Designing an antibody against a Chloroflexota glutaredoxin family protein

The starting design is an antibody Fv that sits with its heavy and light loops against a glutaredoxin family protein from a Chloroflexota bacterium.

Target: MPHEVVLYVAEGCGLCADASRALAALRSAHPFTLTEVDIHTDPELERRYLIEIPVVVVDGLEVARGAIDFLAVRAALGV

Starting design: VH: EVKLVESGGDLVKPGGSLKLSCAASGFTFSDYLMSWVRQTPDKRLEWVATIYFDGGRKYYPDSVKGRFTISRDNAKNTLYLQIDSLKSEDTAIYFCARLHSSPDKIYWGQGTSVTVSS VL: DIVMTQSPATLSVTPGDRVSLSCRASQTIEDNLHWYQQKSHESPRLLIKFASQLQSGIPSRFSGSGSGSDFTLSINSVEPEDVGVYYCQNGYALSFTFGGGTKLEIK

A model of the two together, with the target as the first chain:
Amino acid sequence: MPHEVVLYVAEGCGLCADASRALAALRSAHPFTLTEVDIHTDPELERRYLIEIPVVVVDGLEVARGAIDFLAVRAALGV
Amino acid sequence: EVKLVESGGDLVKPGGSLKLSCAASGFTFSDYLMSWVRQTPDKRLEWVATIYFDGGRKYYPDSVKGRFTISRDNAKNTLYLQIDSLKSEDTAIYFCARLHSSPDKIYWGQGTSVTVSS
Amino acid sequence: DIVMTQSPATLSVTPGDRVSLSCRASQTIEDNLHWYQQKSHESPRLLIKFASQLQSGIPSRFSGSGSGSDFTLSINSVEPEDVGVYYCQNGYALSFTFGGGTKLEIK
Repeated sequence: MPHEVVLYVAEGCGLCADASRALAALRSAHPFTLTEVDIHTDPELERRYLIEIPVVVVDGLEVARGAIDFLAVRAALGV
Repeated sequence: EVKLVESGGDLVKPGGSLKLSCAASGFTFSDYLMSWVRQTPDKRLEWVATIYFDGGRKYYPDSVKGRFTISRDNAKNTLYLQIDSLKSEDTAIYFCARLHSSPDKIYWGQGTSVTVSS
Repeated sequence: DIVMTQSPATLSVTPGDRVSLSCRASQTIEDNLHWYQQKSHESPRLLIKFASQLQSGIPSRFSGSGSGSDFTLSINSVEPEDVGVYYCQNGYALSFTFGGGTKLEIK
């Protein structure tokens, strides 16, 4: 059963673009589902995450935010 | 080391305009939300503007909306605050701040003084 | 905008006194309430984050409590160096509003 990864992002966020590219590259080597969610579509997401995005959630658990530590992401994915 | 240096504060007359600057160094400027906060002579701290990473979204309290414009030039690592239709209540020290979700990681400049006097 | 109301405006105390400073938000902000101390001609110093978490390097005589819309900063034994203005700050959403401050003075 593949892991479910959600990346919370917003337009104009350079760290978000970096995280998106890194997750896409990781996904090409290791199967998982990836959903990108724009936090500005939901006021509760905006309140929760805006100050420090992107946010990576793996299987419902936040594992990293801001300048993403991809060692933490890999550990959560078991890769 | 994170460094924020404000400039452009001055003595101005009511109804005038002023543009403040904040030079940023020691971090990737375009990765952060930036804010202006002012301290009035009675020592009150007031948030006055926040700007998005790319300069697209801007947020203001009602007290300054329509008169204050925050902007940024990410190529020059500089934050700006344009203050129009100056009022005596705009007299304050204006601080530049680099925002973070944890308040202990917010960095502040040293401030620039604006005085509005007829 | 979320309005932050601090009381009292001024506290005049004797060293050794236990004091409490009140902060009320106009709507719930959960635990997104931070306390700062500002001494003359200095940048604000963070004391308490998220209502009750003591910032590293801050003396243990400072403590914070409350949630929702009513918050308290306590100093269990005031020292002369505690003179200054204390601000609560709403960290909920982008507005980052501050209270009006409580001035702490020594008699």

Numbering is sequential along each chain; residues marked heavy or light are the antibody's. Both chains meet at the target's hydrophobic loop residues L50 and I51. Heavy loops also reach target C13, L15, H40 and E52, while light loops hold R47 on a helix. All structures and effects on binding here are modeled estimates, untested by experiment.

Round 1. Problem: Is heavy F53I + heavy D54E + light E30P a predicted upgrade over the starting design? Solution: No, it's a large downgrade. Originally, heavy F53 in CDR-H2 rests on target C13 and I53, heavy D54 meets G12, and light E30 pairs with R47. The variant cannot be placed reliably, but losing an aromatic ring and a salt bridge together could be costly.

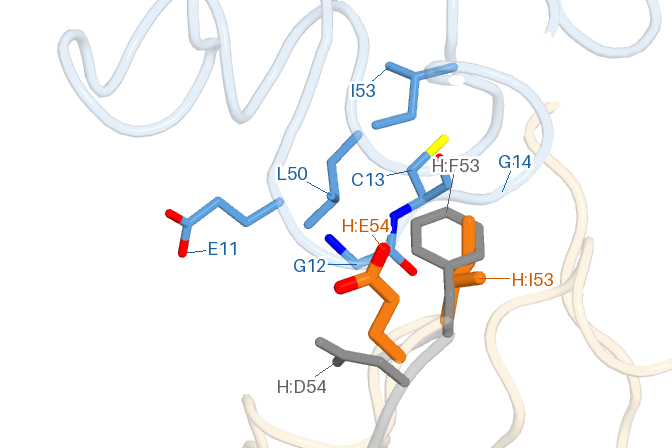
Heavy F53I + heavy D54E, overlaid on the earlier pose near target G12, C13 and I53, with old side chains gray, new ones orange and target residues blue. In every panel, a dashed line is a polar contact in that particular model; only those that persist from model to model count as bonds in the text.

Round 2. Problem: Is heavy R57N + heavy S101G + light Y92F a weaker or stronger modeled partner? Solution: Weaker, it appears. Heavy R57, heavy S101 and light Y92 hydrogen-bond to target H40, E52 and R47, respectively. The swaps shorten the arginine and remove both hydroxyls, plausibly sacrificing those bonds, though the new pose is uncertain.

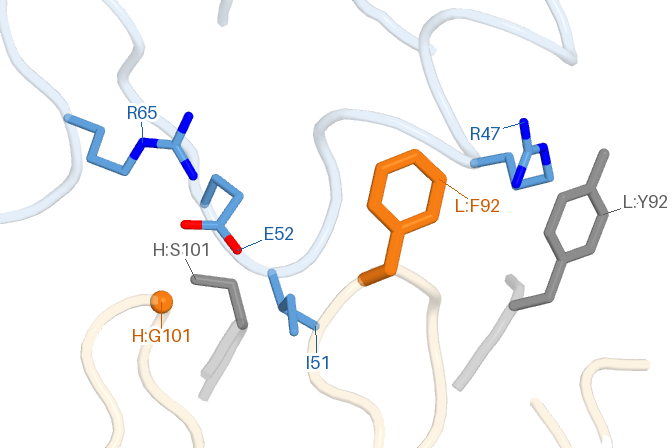
Heavy S101G + light Y92F near target R47, I51 and E52.

Round 3. Problem: For heavy Y59S + heavy S101M, which way does predicted binding move? Solution: Sharply downward. Heavy Y59 only brushes target H40, E46 and L50, while heavy S101 in CDR-H3 fits against I51 and bonds to E52. Methionine is bulkier and lacks serine's hydroxyl, but with no dependable pose we cannot blame either swap.

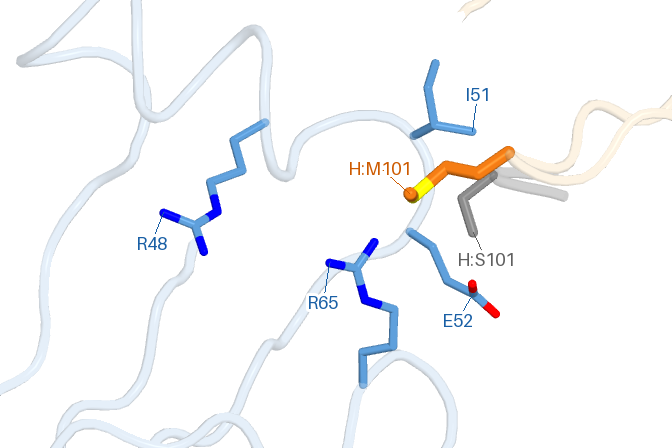
Heavy S101M, overlaid on the earlier pose near target I51 and E52.

Round 4. Problem: Should we consider heavy H100M + heavy S102G + light N32K a predicted downgrade? Solution: No, an upgrade, and we carry all three forward. Light N32 in CDR-L1 has no lasting contact, whereas lysine forms salt bridges with target E52 and E62, despite the positive R65 nearby. Heavy M100 gives up histidine's bond to E52 and grazes I51 and I53; heavy 102 remains unengaged. The pose shifts: light E30 trades target R47 for R48, light F50 meets R65, and light Y92 bonds to E44 instead of R47. Heavy S101 loses its E52 bond. Charge pairing is a likely contributor, though no swap is isolated.

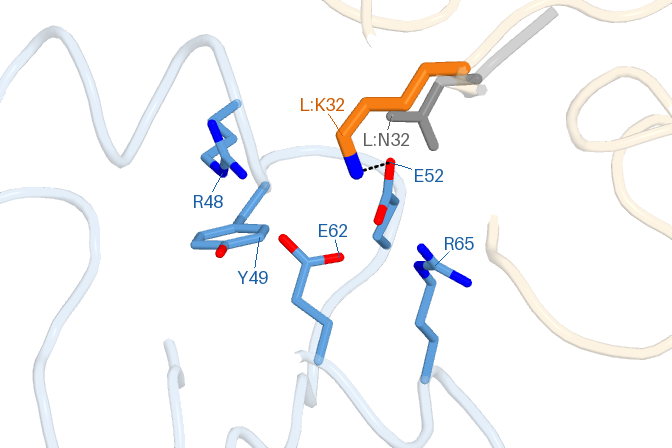
Light N32K near target E52, E62 and R65, with the old binder overlaid on the new pose.

Round 5. Problem: Is heavy L99K + light K32G + light A93Q a predicted upgrade over the best design so far? Solution: No, it's a steep downgrade. Glycine cannot make light K32's salt bridges, and a charge replaces heavy L99, which lies against hydrophobic target I51. Either could hurt. Glutamine enlarges light A93, which skims R47, but the complex is too uncertain to show the effect.

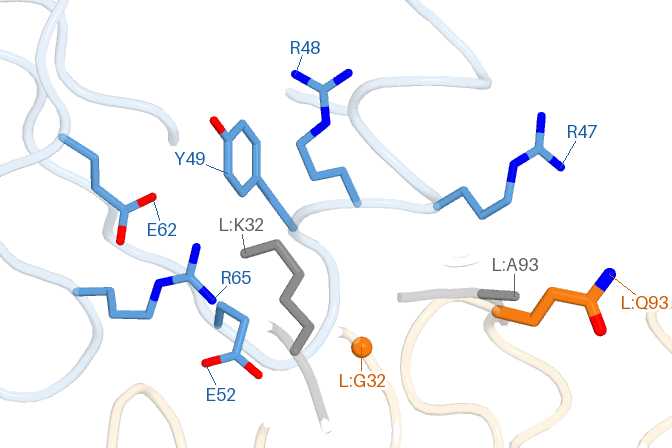
Light K32G + light A93Q near target R47, E52 and E62.

Round 6. Problem: Is heavy L99T + heavy P103V expected to make a weaker or stronger partner? Solution: Stronger, it appears, so both CDR-H3 swaps stay. Threonine touches target I51 less than leucine does, while valine just reaches L15 and G66, where proline has no steady contact. Heavy G102 gains a backbone-to-backbone hydrogen bond with target A67. Perhaps the pair lets the loop settle better.

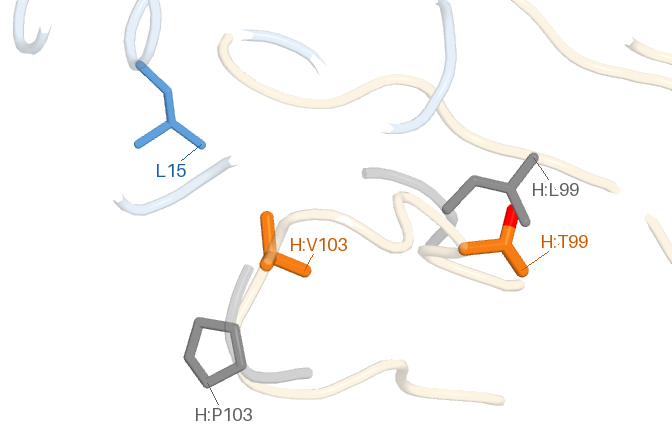
Heavy L99T + heavy P103V near target L15, with the old binder overlaid on the new pose.

Round 7. Problem: For heavy Y52K + heavy R57Y + light F50I, what is the direction of any computed change in binding? Solution: Far downward. Heavy Y52 lies on target H40 and L50, bonding to H40 and the E11 backbone. Heavy R57 pairs with E46, and light F50 covers E52 and R65. No trustworthy pose emerges, but losing those broad rings and the charge pair is a plausible cause.

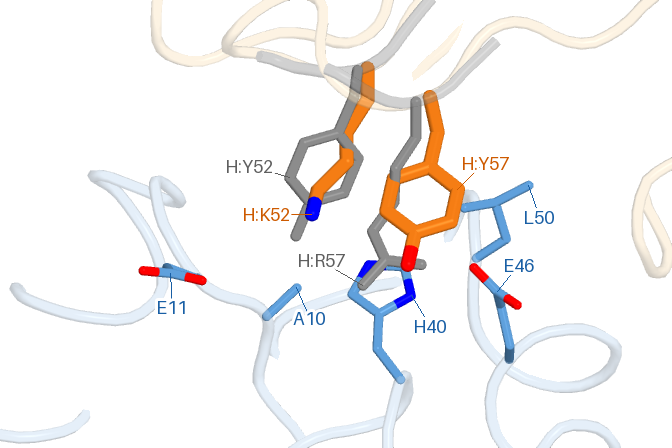
Heavy Y52K + heavy R57Y near target E11, H40, E46 and L50.

Round 8. Problem: Would heavy L33E + heavy F53W count as a predicted downgrade? Solution: Yes, a large one. Tryptophan keeps phenylalanine's contacts, adds target A10, and bonds to the E11 and G12 backbone. Glutamate in CDR-H1, however, hardly reaches target L50 and I51, which leucine covers. Heavy Y52 and G102 also lose their backbone bonds. A charge beside that greasy patch may outweigh anything tryptophan offers.

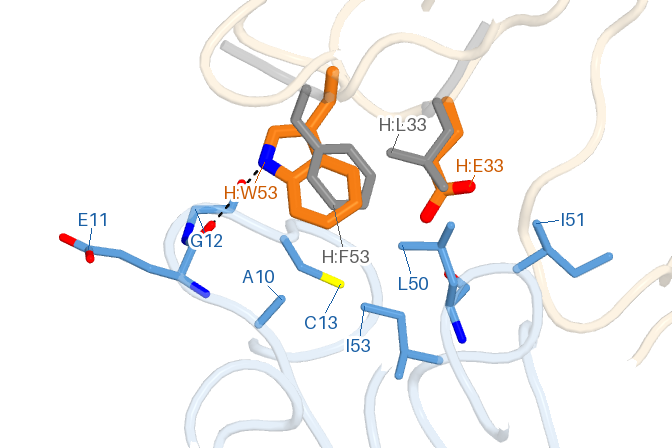
Heavy L33E + heavy F53W near target G12, C13, L50 and I51.

Round 9. Problem: Is heavy T99E + light G91T a modeled upgrade? Solution: No, it's a downgrade. Threonine in CDR-L3 nestles against target I51, which glycine only grazes, and light K32 gains a bond to the R48 backbone. But heavy E99 loses touch with I51, and the bond from heavy G102 to target A67 disappears. Glutamate may be poorly suited to this nonpolar neighborhood.

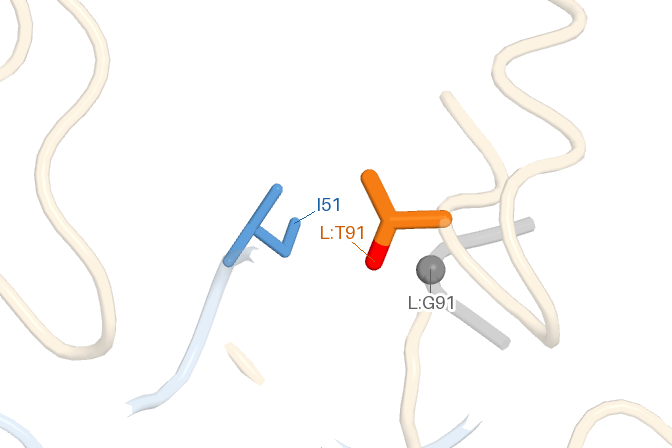
Light G91T beside target I51.

Round 10. Problem: Does the model make heavy F53V + light F96M a weaker or stronger partner? Solution: Much weaker, it appears. Valine scarcely reaches target G12 and C13 and leaves I53, all of which phenylalanine covers. Light M96 preserves contact with target I51, but heavy Y52 lets go of H40. The smaller heavy side chain probably leaves a gap, though the light ring may matter too.

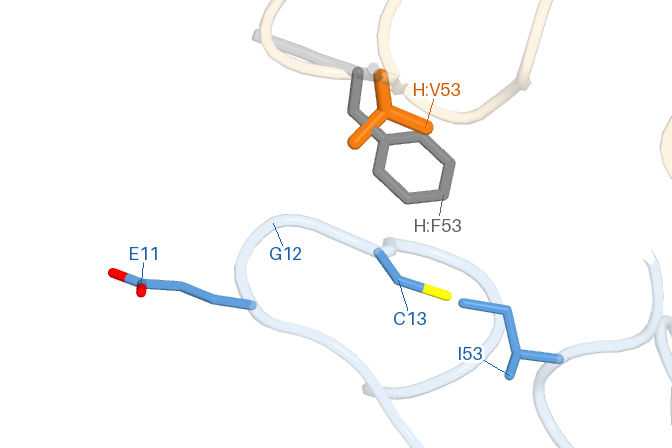
Heavy F53V near target G12, C13 and I53.

Round 11. Problem: For heavy M100H + heavy I106A, which way, if any, does predicted binding move? Solution: No directional change, so neither is kept. Histidine lies against target I51 and E52 and bonds to the I53 backbone, engaging more than methionine does. Heavy 106 makes no lasting contact either way. Meanwhile, heavy Y52 loses its bond to target E11 and heavy R57 its bridge to E46, so gains and losses may cancel.

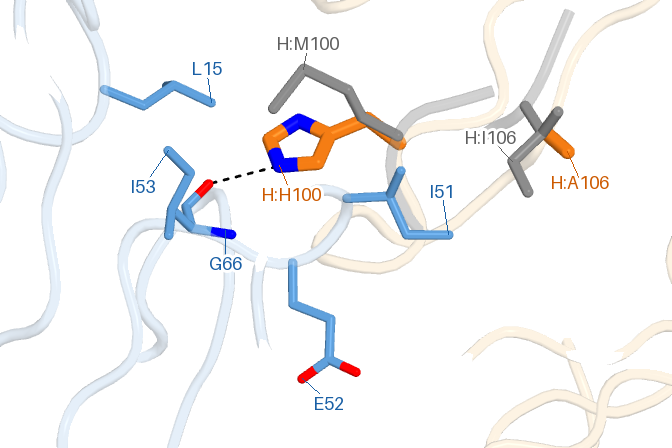
Heavy M100H + heavy I106A near target I51, E52 and I53.

Round 12. Problem: Should heavy Y52F + heavy R57G be considered a predicted downgrade? Solution: Yes, a severe one. Phenylalanine still rests on target H40 and L50 but lacks the hydroxyl for tyrosine's hydrogen bonds. Glycine abandons arginine's contact with H40 and its bridge to E46, and heavy G102 releases target A67. Ring packing alone seems insufficient for this polar patch.

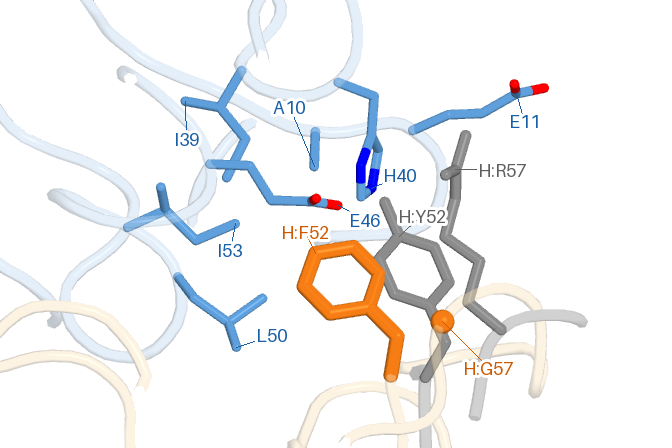
Heavy Y52F + heavy R57G near target E11, H40, E46 and L50.

Round 13. Problem: Is heavy L33I + heavy T99N an expected upgrade? Solution: No, it's a downgrade. Isoleucine holds target I51 but loses leucine's contact with L50, while asparagine, like threonine, only skims I51. The bonds from heavy Y52 to target E11 and heavy G102 to A67 vanish, so small shape changes may be unsettling neighboring residues.

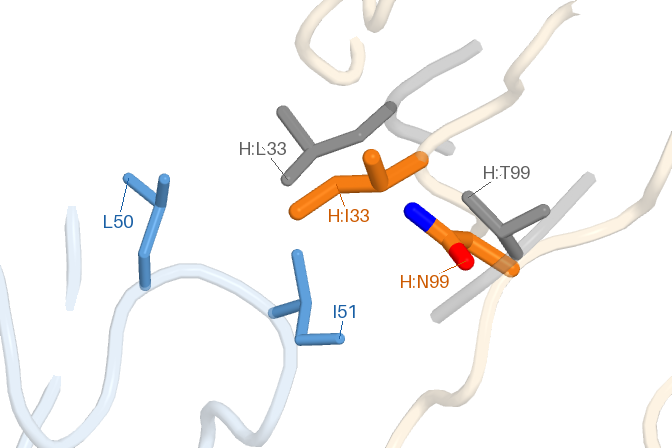
Heavy L33I + heavy T99N near target L50 and I51.

Round 14. Problem: Is heavy L33Y + heavy Y52F a weaker or stronger predicted partner? Solution: Weaker, it appears. Heavy Y33 bonds to the target L50 backbone but gives up leucine's hold on I51. Heavy F52 loses tyrosine's hydrogen bonds and leaves L50, and heavy G102 again releases target A67. The new bond apparently cannot repay these losses.

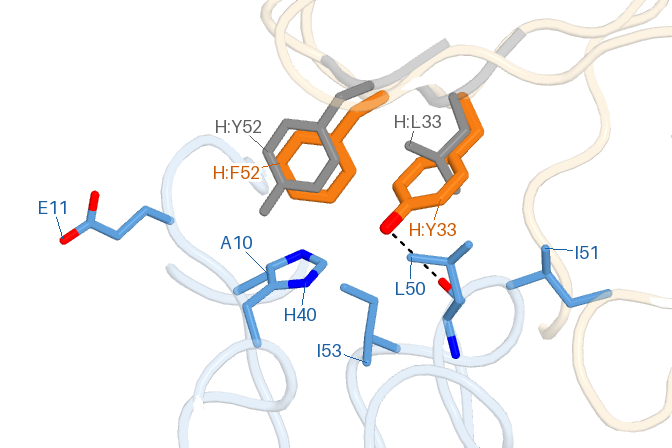
Heavy L33Y + heavy Y52F near target H40, L50 and I51.

Round 15. Problem: For light G91T + light S95P, what is the direction of any modeled change in binding? Solution: Upward, and both are kept. Threonine again fills in against target I51, and light K32 bonds to the R48 backbone. Light 95 has no steady contact before or after, though proline might stiffen CDR-L3. Heavy Y52 trades its bonds to target E11 and H40 for one to the L50 backbone and reaches I53, while heavy L33 leaves L50. Since round 9 shares light G91T, the companion swaps account for the different outcomes, but we cannot tell what threonine does alone.

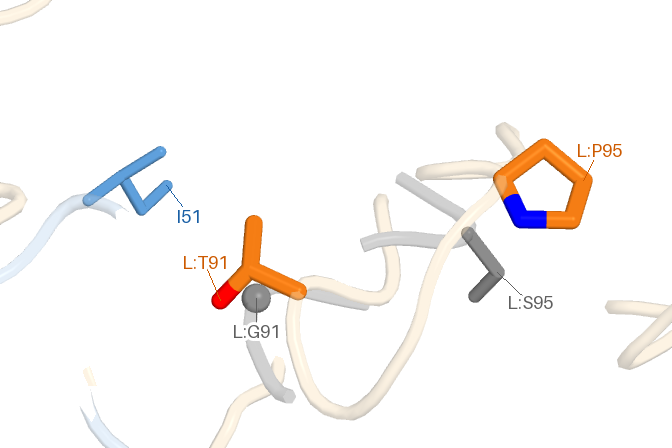
Light G91T + light S95P near target I51.

The best design overall combines rounds 4, 6 and 15. It is predicted to bind far better than the start, with a confidently modeled interface.

Final design: VH: EVKLVESGGDLVKPGGSLKLSCAASGFTFSDYLMSWVRQTPDKRLEWVATIYFDGGRKYYPDSVKGRFTISRDNAKNTLYLQIDSLKSEDTAIYFCARTMSGVDKIYWGQGTSVTVSS VL: DIVMTQSPATLSVTPGDRVSLSCRASQTIEDKLHWYQQKSHESPRLLIKFASQLQSGIPSRFSGSGSGSDFTLSINSVEPEDVGVYYCQNTYALPFTFGGGTKLEIK

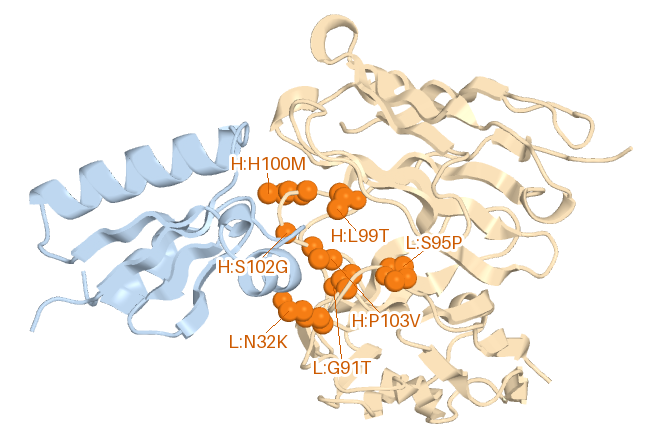
The final complex, with the target pale blue, the binder pale orange and side chains changed from the start as orange spheres.

What does this target want? The predictions favor uncharged, close-fitting side chains around its L50 and I51, supplied by heavy L33 and light T91, L94 and F96. They favor aromatic rings nearby: heavy F53 over target G12, C13 and I53, and heavy Y52 against H40 and L50, with its hydroxyl available for bonding. At the rim, they favor complementary charges, with light K32 facing target E52 and light E30 facing R48. Heavy R57 and Y59 attend to target H40 and E46, light Y92 to R47, and light F50 to E52 and R65.

The predictions disfavor designs that put a charge at heavy 33 or 99, shrink heavy F53, replace heavy Y52 or R57, or remove light K32. Because every swap comes with others, these preferences are inferences from combinations.